# Side-chain choices for an antibody against the GdpP GGDEF domain

The target is the GGDEF domain of the cyclic-di-AMP phosphodiesterase GdpP from Geobacillus thermodenitrificans: ERLVLAIIFLDNYDEITQGMDDQAKSQMNSLVTSVLNRWANDYGIFLKRTSSDRFIAVLNEHILTQLEKSKFSILDEVREQTAKHQAQITLSIGIGAGVSSLPELGTLAQSSLDLALGRGGDQVAIKQG

The starting binder is an antibody Fv: VH: QVQLQESGPGLVKPSETLSLTCTVSGFPVSKANWHWVRQAPGKGLEWLGVILKNRATIYNTPFTSRLTISVDTSKNQFSLKLSSVTAADTAVYYCARQYSSTLDHWGQGTLVTVSS VL: EIVLTQSPDFQSVTPKEKVTITCRASQSVGDYLHWYQQKPDQSPKLLIKHATTLESGIPSRFSGSGSGTDFTLTINSLEAEDAATYYCQQFYDFPLTFGQGTKLEIK

The predicted pose of the binder on its target:
Amino acid sequence: ERLVLAIIFLDNYDEITQGMDDQAKSQMNSLVTSVLNRWANDYGIFLKRTSSDRFIAVLNEHILTQLEKSKFSILDEVREQTAKHQAQITLSIGIGAGVSSLPELGTLAQSSLDLALGRGGDQVAIKQG
Amino acid sequence: QVQLQESGPGLVKPSETLSLTCTVSGFPVSKANWHWVRQAPGKGLEWLGVILKNRATIYNTPFTSRLTISVDTSKNQFSLKLSSVTAADTAVYYCARQYSSTLDHWGQGTLVTVSS
Amino acid sequence: EIVLTQSPDFQSVTPKEKVTITCRASQSVGDYLHWYQQKPDQSPKLLIKHATTLESGIPSRFSGSGSGTDFTLTINSLEAEDAATYYCQQFYDFPLTFGQGTKLEIK
């Protein structure tokens, strides 16, 4: 099956962490990473944090179908888990699919993320090549 | 309460750069996406572009080579520059705030006339 | 780019009558279709968001319906102050686009 690339962005990470000391910030980072790693493991997704507010996920078209069927419940899970720690973080996800070229997948994923953010965040956008 | 006000020269000569500023009060400019929309006299609304919270910009296709939108957080403003203007760029220019996927607050608009 | 086509372009209407304005999208926009009112010499004002949801402060005589490609704005009992141009706008994909507008005048 063809690869699918996703860029996961933490919409309000900077706002939420601006007033936190180093210990609180480290605990928040661990929480978010833990929730996303569990989700990635459950679906067979390769997940890597690439910056303080971004992750890259690599999956295939079958897994993408499963995520669509579940309506990307990971957005709700992260919001709920971080809200328990008085720091409600929301996700935006840009997904590129439908091409075999990794650079083209990257362009589609970034364009999709721009769309999700442009629509106001806290949502997923998908572009097929 | 959120208020937006456009400012800039009302007259611009052909081939020069149209430059407008939107001053935002009652809301931090860093916390939203901000749009420019224009309306030629007697015509409909034309979306020009947006600058996102993360400073990425998205421009309408005809303007990709001429349009720049930027933010100045210290002044709580965002701005538009449109280069190489012609009479076709004569319009009322509106700035607008995005809330969710809507444009919920608009400036009152400023007419820019392109004429020699 | 997603083209929005409104109908009619212009309508002269008697007060207290029901008015219907349609907007057709060239491809599905889901419920990312919004309606704006623009009175003469004023900036646009958001009326209806996500096809059906009335913006706060907008009179209940306004309503919206539709999804996908076919959308309708209804004014159930027209008042003189409703004389304006009405625009649909999609926020489904960039570039954002508006319909060409529907101008309502009072007879």

The site centres on a helical stretch of the target that includes L115, L117, G118 and R119. Aromatic side chains from VL rest against it, while VH forms hydrogen bonds to its backbone. Salt bridges join VH K31 to the target's E15 and VL D93 to its K127.

Binder residues carry a VH or VL prefix, and unprefixed residues belong to the target. Numbering is sequential along each chain and follows no antibody scheme. All structures and binding effects here are computed and would need experimental confirmation.

## 1. VH A56→K

In what direction, if any, would VH A56→K move binding? Upward, the prediction says. Alanine at this CDR-H2 position makes no lasting contact with the target, whereas the long, positively charged lysine forms a salt bridge with D114 on the helix. Reaching a previously unused polar partner probably explains the gain. The edit is carried forward.

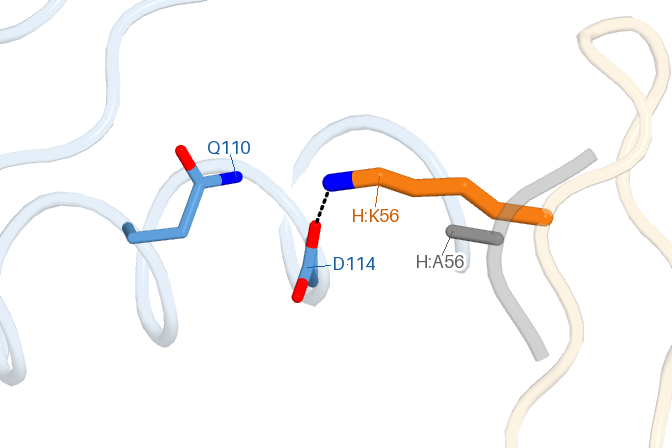
VH A56→K beside target Q110 and D114, with the old side chain gray, the new one orange and target residues blue. In every panel, a dashed line is a polar contact in that particular model; the text goes by what most predictions agree on, which may be fewer bonds.

## 2. VH L52→S and VH N54→I

Can VH L52→S with VH N54→I be regarded as beneficial? No, the pair is predicted to be highly detrimental. In the best design so far, these CDR-H2 residues face the helix: VH L52 rests on L117 and G118, and VH N54 grazes L117. The variant cannot be placed reliably on the target, so its contacts are unknown. Losing leucine's nonpolar surface is a plausible cause, but either edit could be responsible. Both are dropped.

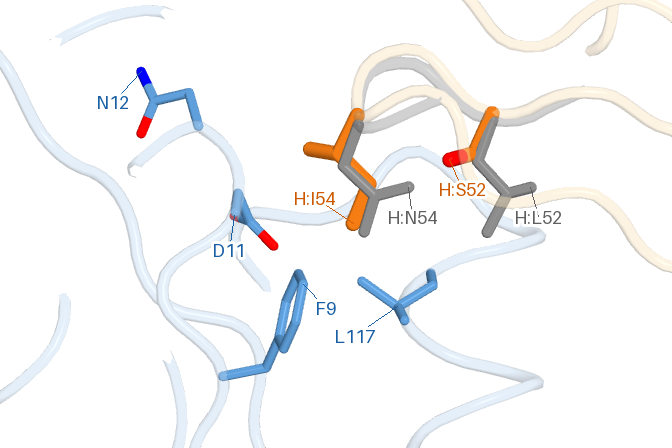
VH L52→S and VH N54→I near target F9, D11, N12 and L117, with the old binder laid onto the new pose.

## 3. VH S100→D

Is there any binding benefit from VH S100→D? No benefit and no harm are predicted. Serine and aspartate alike only brush R119 and G120 from CDR-H3, and the added negative charge forms no salt bridge. Some contacts elsewhere disappear, including the bridge between VH K31 and E15, without an evident net cost. Serine stays.

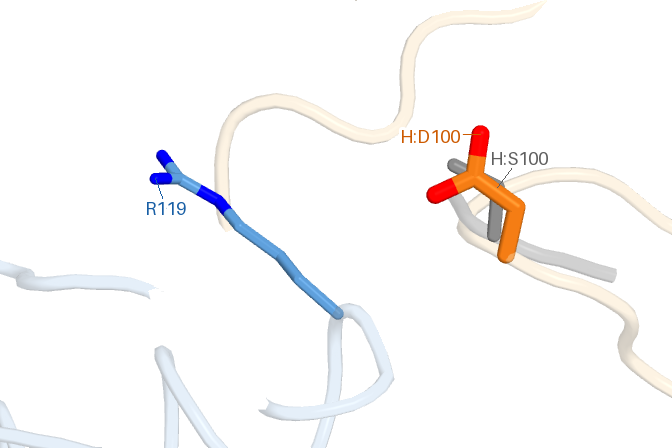
VH S100→D next to target R119.

## 4. VH N33→T

Would the VH N33→T variant bind more weakly than the best design so far, or more strongly? More weakly, by the computed estimate. This CDR-H1 asparagine hydrogen-bonds to the backbone of L117 and G118, while the shorter, branched threonine holds no stable contact here. VH L52 also loses its packing, and VH Q98 its bond to the R119 backbone. In these surroundings, the edit seems to loosen a whole patch. It is not kept.

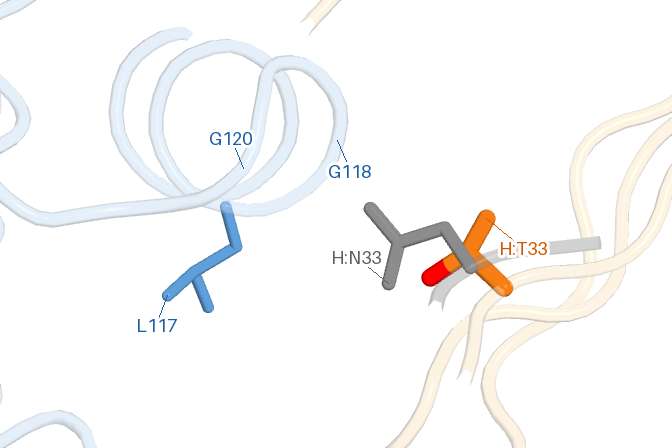
VH N33→T with target L117, G118 and G120.

## 5. VH Q98→T and VL Y92→H

Which way, if at all, would VH Q98→T together with VL Y92→H move binding? Sharply upward, in the prediction. In CDR-H3, glutamine's hydrogen bonds to the G118 and R119 backbone give way to threonine packing against R119. In CDR-L3, histidine keeps the bond to R119 that tyrosine made through its main chain.

Nearby, VL Y32 gains a hydrogen bond to R119, VL F91 meets L115 and VH K31 settles against E15, although VH L52 and VL F94 lose some packing. A better overall fit around R119 may explain the gain, but neither edit can be credited alone. Both are carried forward.

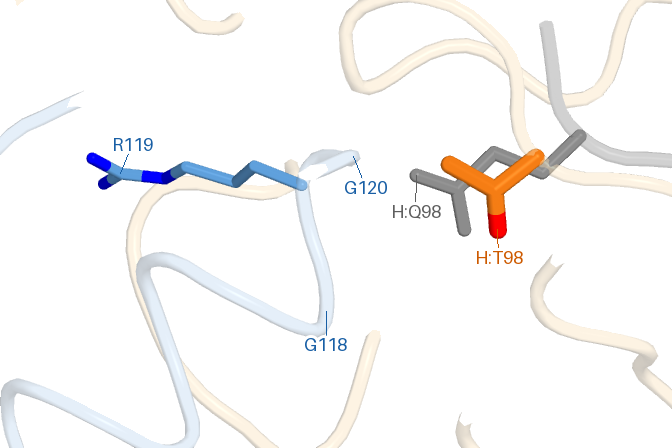
VH Q98→T with target G118, R119 and G120.

## 6. VH T98→Y

Does VH T98→Y count as beneficial for engaging the target? No, it is modelled as inconsequential. The large ring lies against G118 as well as R119, which threonine already touches. However, VH S101 loses its packing and main-chain bond with R119, so gains and losses may cancel. Threonine remains.

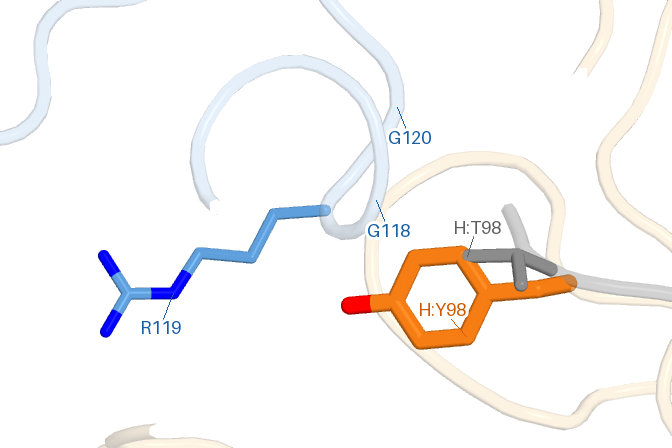
VH T98→Y beside target G118, R119 and G120.

## 7. VH K56→N and VH D104→E

Does any binding benefit come from VH K56→N with VH D104→E? None; the pair is a predicted liability. Lysine's salt bridge and packing with D114 are replaced by a hydrogen bond from the neutral asparagine. At VH position 104, in CDR-H3, neither acidic residue keeps contact with the target. This variant alone cannot show which edit does the harm, and neither is kept.

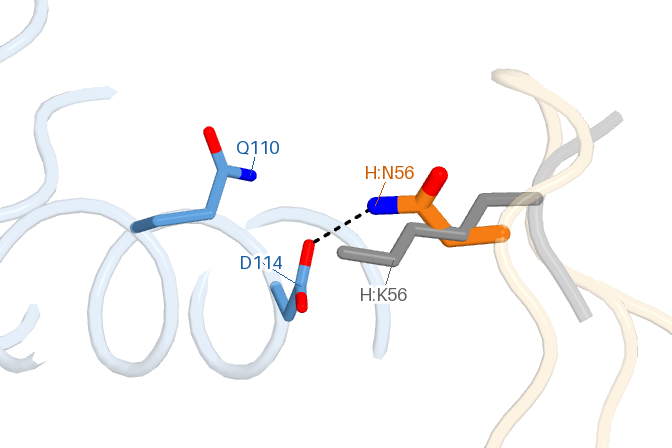
VH K56→N, from the paired edits, near target Q110 and D114.

## 8. VL F91→Q

Would VL F91→Q leave binding weaker or stronger than in the best design so far? Probably neither; the predictions are roughly equal. This CDR-L3 phenylalanine covers L115, G118 and R119. Glutamine gives up the packing on L115 and G118 but keeps the R119 contacts, and its amide bonds to the G118 backbone. That polar contact may help offset the lost ring, amid several shifts in VH contacts. Phenylalanine stays.

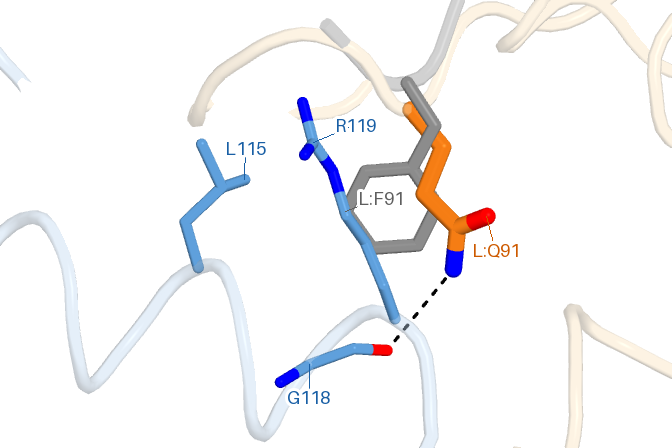
VL F91→Q with target L115, G118 and R119.

## 9. VH K56→N

In what direction, if any, would VH K56→N alone move binding? In none; predicted binding stays about level. Asparagine again trades the salt bridge for a hydrogen bond to D114, and VH L52 gains packing on that residue. A neutral polar partner for D114 therefore seems sufficient. The loss in variant 7 now points to VH D104→E, alone or in combination, though no direct contact explains it. Lysine is retained.

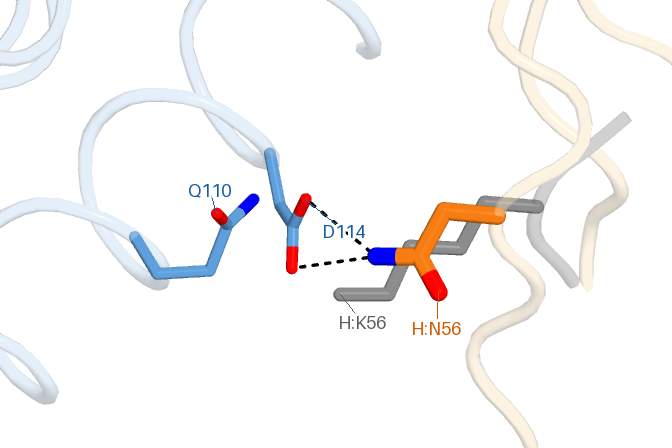
VH K56→N on its own, near target Q110 and D114.

## 10. VL F94→N

Can VL F94→N be considered beneficial? No, it is predicted to be severely detrimental. The CDR-L3 phenylalanine sits against L115, which the smaller, polar asparagine hardly reaches. VL Y32 also loses its hydrogen bond to R119, and VH K31 its packing on E15. A leucine side chain offers an amide nothing to bond with, so the ring probably provides a hydrophobic anchor that steadies other contacts. The edit is dropped.

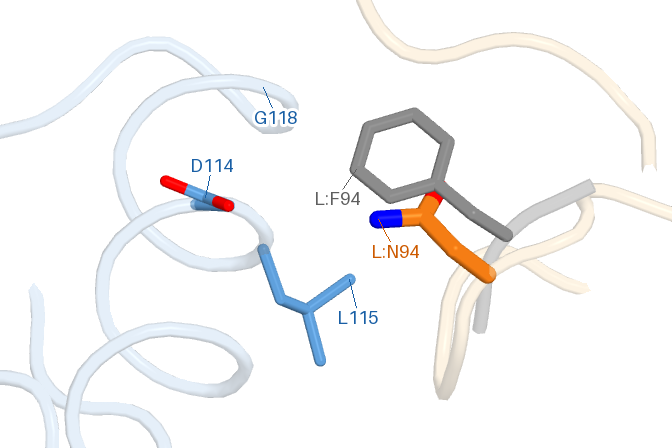
VL F94→N beside target D114, L115 and G118.

## 11. VL F91→Y

Is anything gained in binding from VL F91→Y? Neither gain nor harm is expected. Tyrosine preserves the ring's contacts with L115, G118 and R119 and adds a hydrogen bond to the G118 backbone. Burying a hydroxyl means giving up its bonds to water, which may be why the new contact brings no advantage. The best design so far is unchanged.

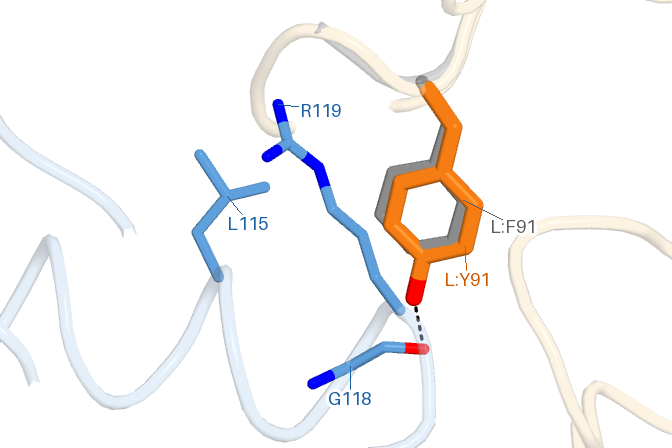
VL F91→Y with target L115, G118 and R119.

## 12. VH K53→Y and VH N54→L

Would a variant with VH K53→Y and VH N54→L bind more weakly or more strongly? More weakly, according to the prediction. In CDR-H2, lysine only skims D11, while tyrosine leans on L117 and bonds to the G120 backbone. Next door, asparagine's faint contacts with F9 and L117 vanish with leucine. The contacts look richer overall, so they do not explain the decline, and neither edit can be singled out. Both are set aside.

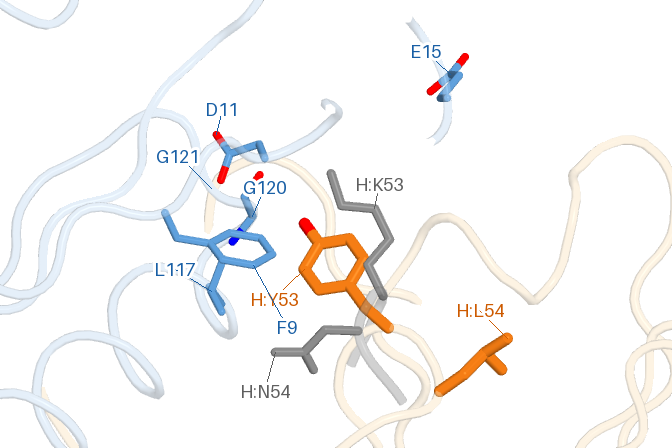
VH K53→Y and VH N54→L among target F9, D11, E15, L117 and G120.

## 13. VH N33→T

Which way, if any, would VH N33→T move binding now that VH T98 and VL H92 are present? Neither way; computed binding holds roughly steady. Where asparagine bonds to the backbone of L117 and G118, threonine now keeps the L117 bond and rests against G118. It holds neither contact in variant 4, which suggests that its fit depends on the surrounding residues. Asparagine stays.

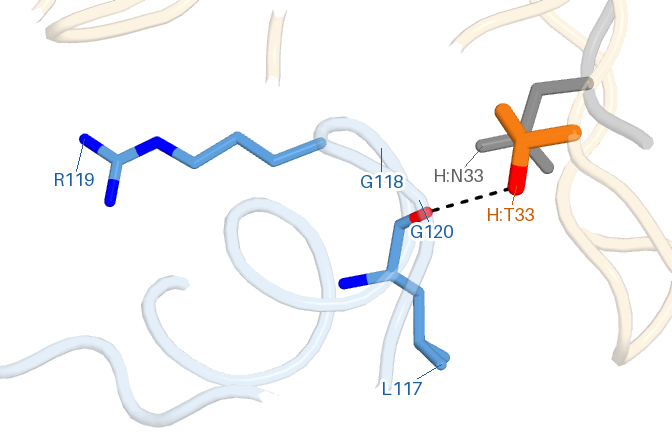
VH N33→T beside target L117, G118, R119 and G120.

## 14. VH S100→D

Can VH S100→D be regarded as beneficial alongside VH T98 and VL H92? Yes, it brings a slight predicted benefit. Aspartate, like serine, only grazes R119, so the contacts offer no clear reason. A loose attraction to the positive arginine is possible, but it would have to depend on context, since the same edit is neutral in variant 3. The edit is kept.

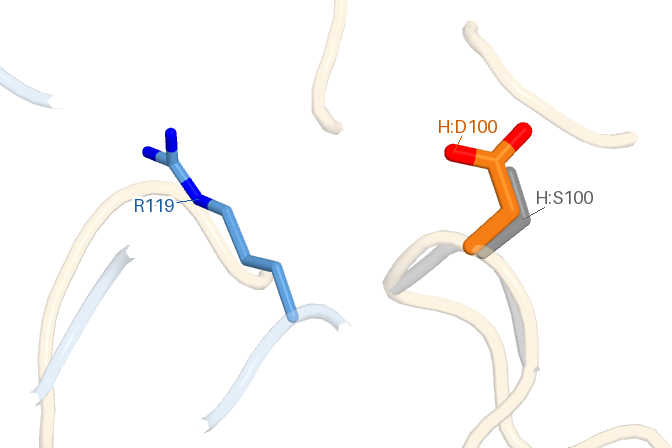
VH S100→D close to target R119.

## The design and its target

The best design overall is variant 14: VH: QVQLQESGPGLVKPSETLSLTCTVSGFPVSKANWHWVRQAPGKGLEWLGVILKNRKTIYNTPFTSRLTISVDTSKNQFSLKLSSVTAADTAVYYCARTYDSTLDHWGQGTLVTVSS VL: EIVLTQSPDFQSVTPKEKVTITCRASQSVGDYLHWYQQKPDQSPKLLIKHATTLESGIPSRFSGSGSGTDFTLTINSLEAEDAATYYCQQFHDFPLTFGQGTKLEIK

It carries VH A56→K, VH Q98→T, VH S100→D and VL Y92→H, and is predicted to bind far better than the start, with a confidently modelled interface.

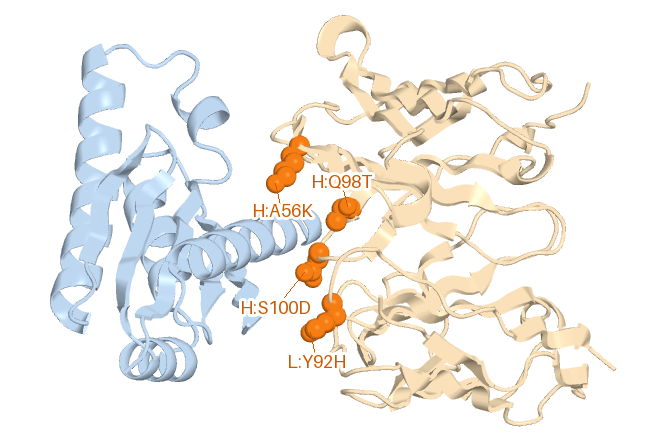
The whole final complex, with the target pale blue, the binder pale orange and side chains that differ from the start as orange spheres.

The predictions favor a binder that surrounds the target's R119, here with VH T98, VH S101, VL Y32, VL F91 and VL H92. They also favor a hydrophobic ring at VL 94 against L115, and a polar side chain at VH 56 that reaches D114, whether lysine or asparagine. VH K31 and VL D93 supply opposite charges for E15 and K127, though no variant edits them.

Some positions allow a choice. VL 91 accepts phenylalanine, tyrosine or glutamine, and VH 98 accepts threonine or tyrosine. Asparagine at VH 33 is a more dependable partner for the helix backbone than threonine, and aspartate at VH 100 helps a little at most.

The predictions argue against a small polar residue at VL 94, against either paired replacement within VH 52 to 54, and against VH D104→E alongside VH K56→N. They favor preserving the hydrophobic contact with L115 and the fit around R119 over simply adding hydrogen bonds.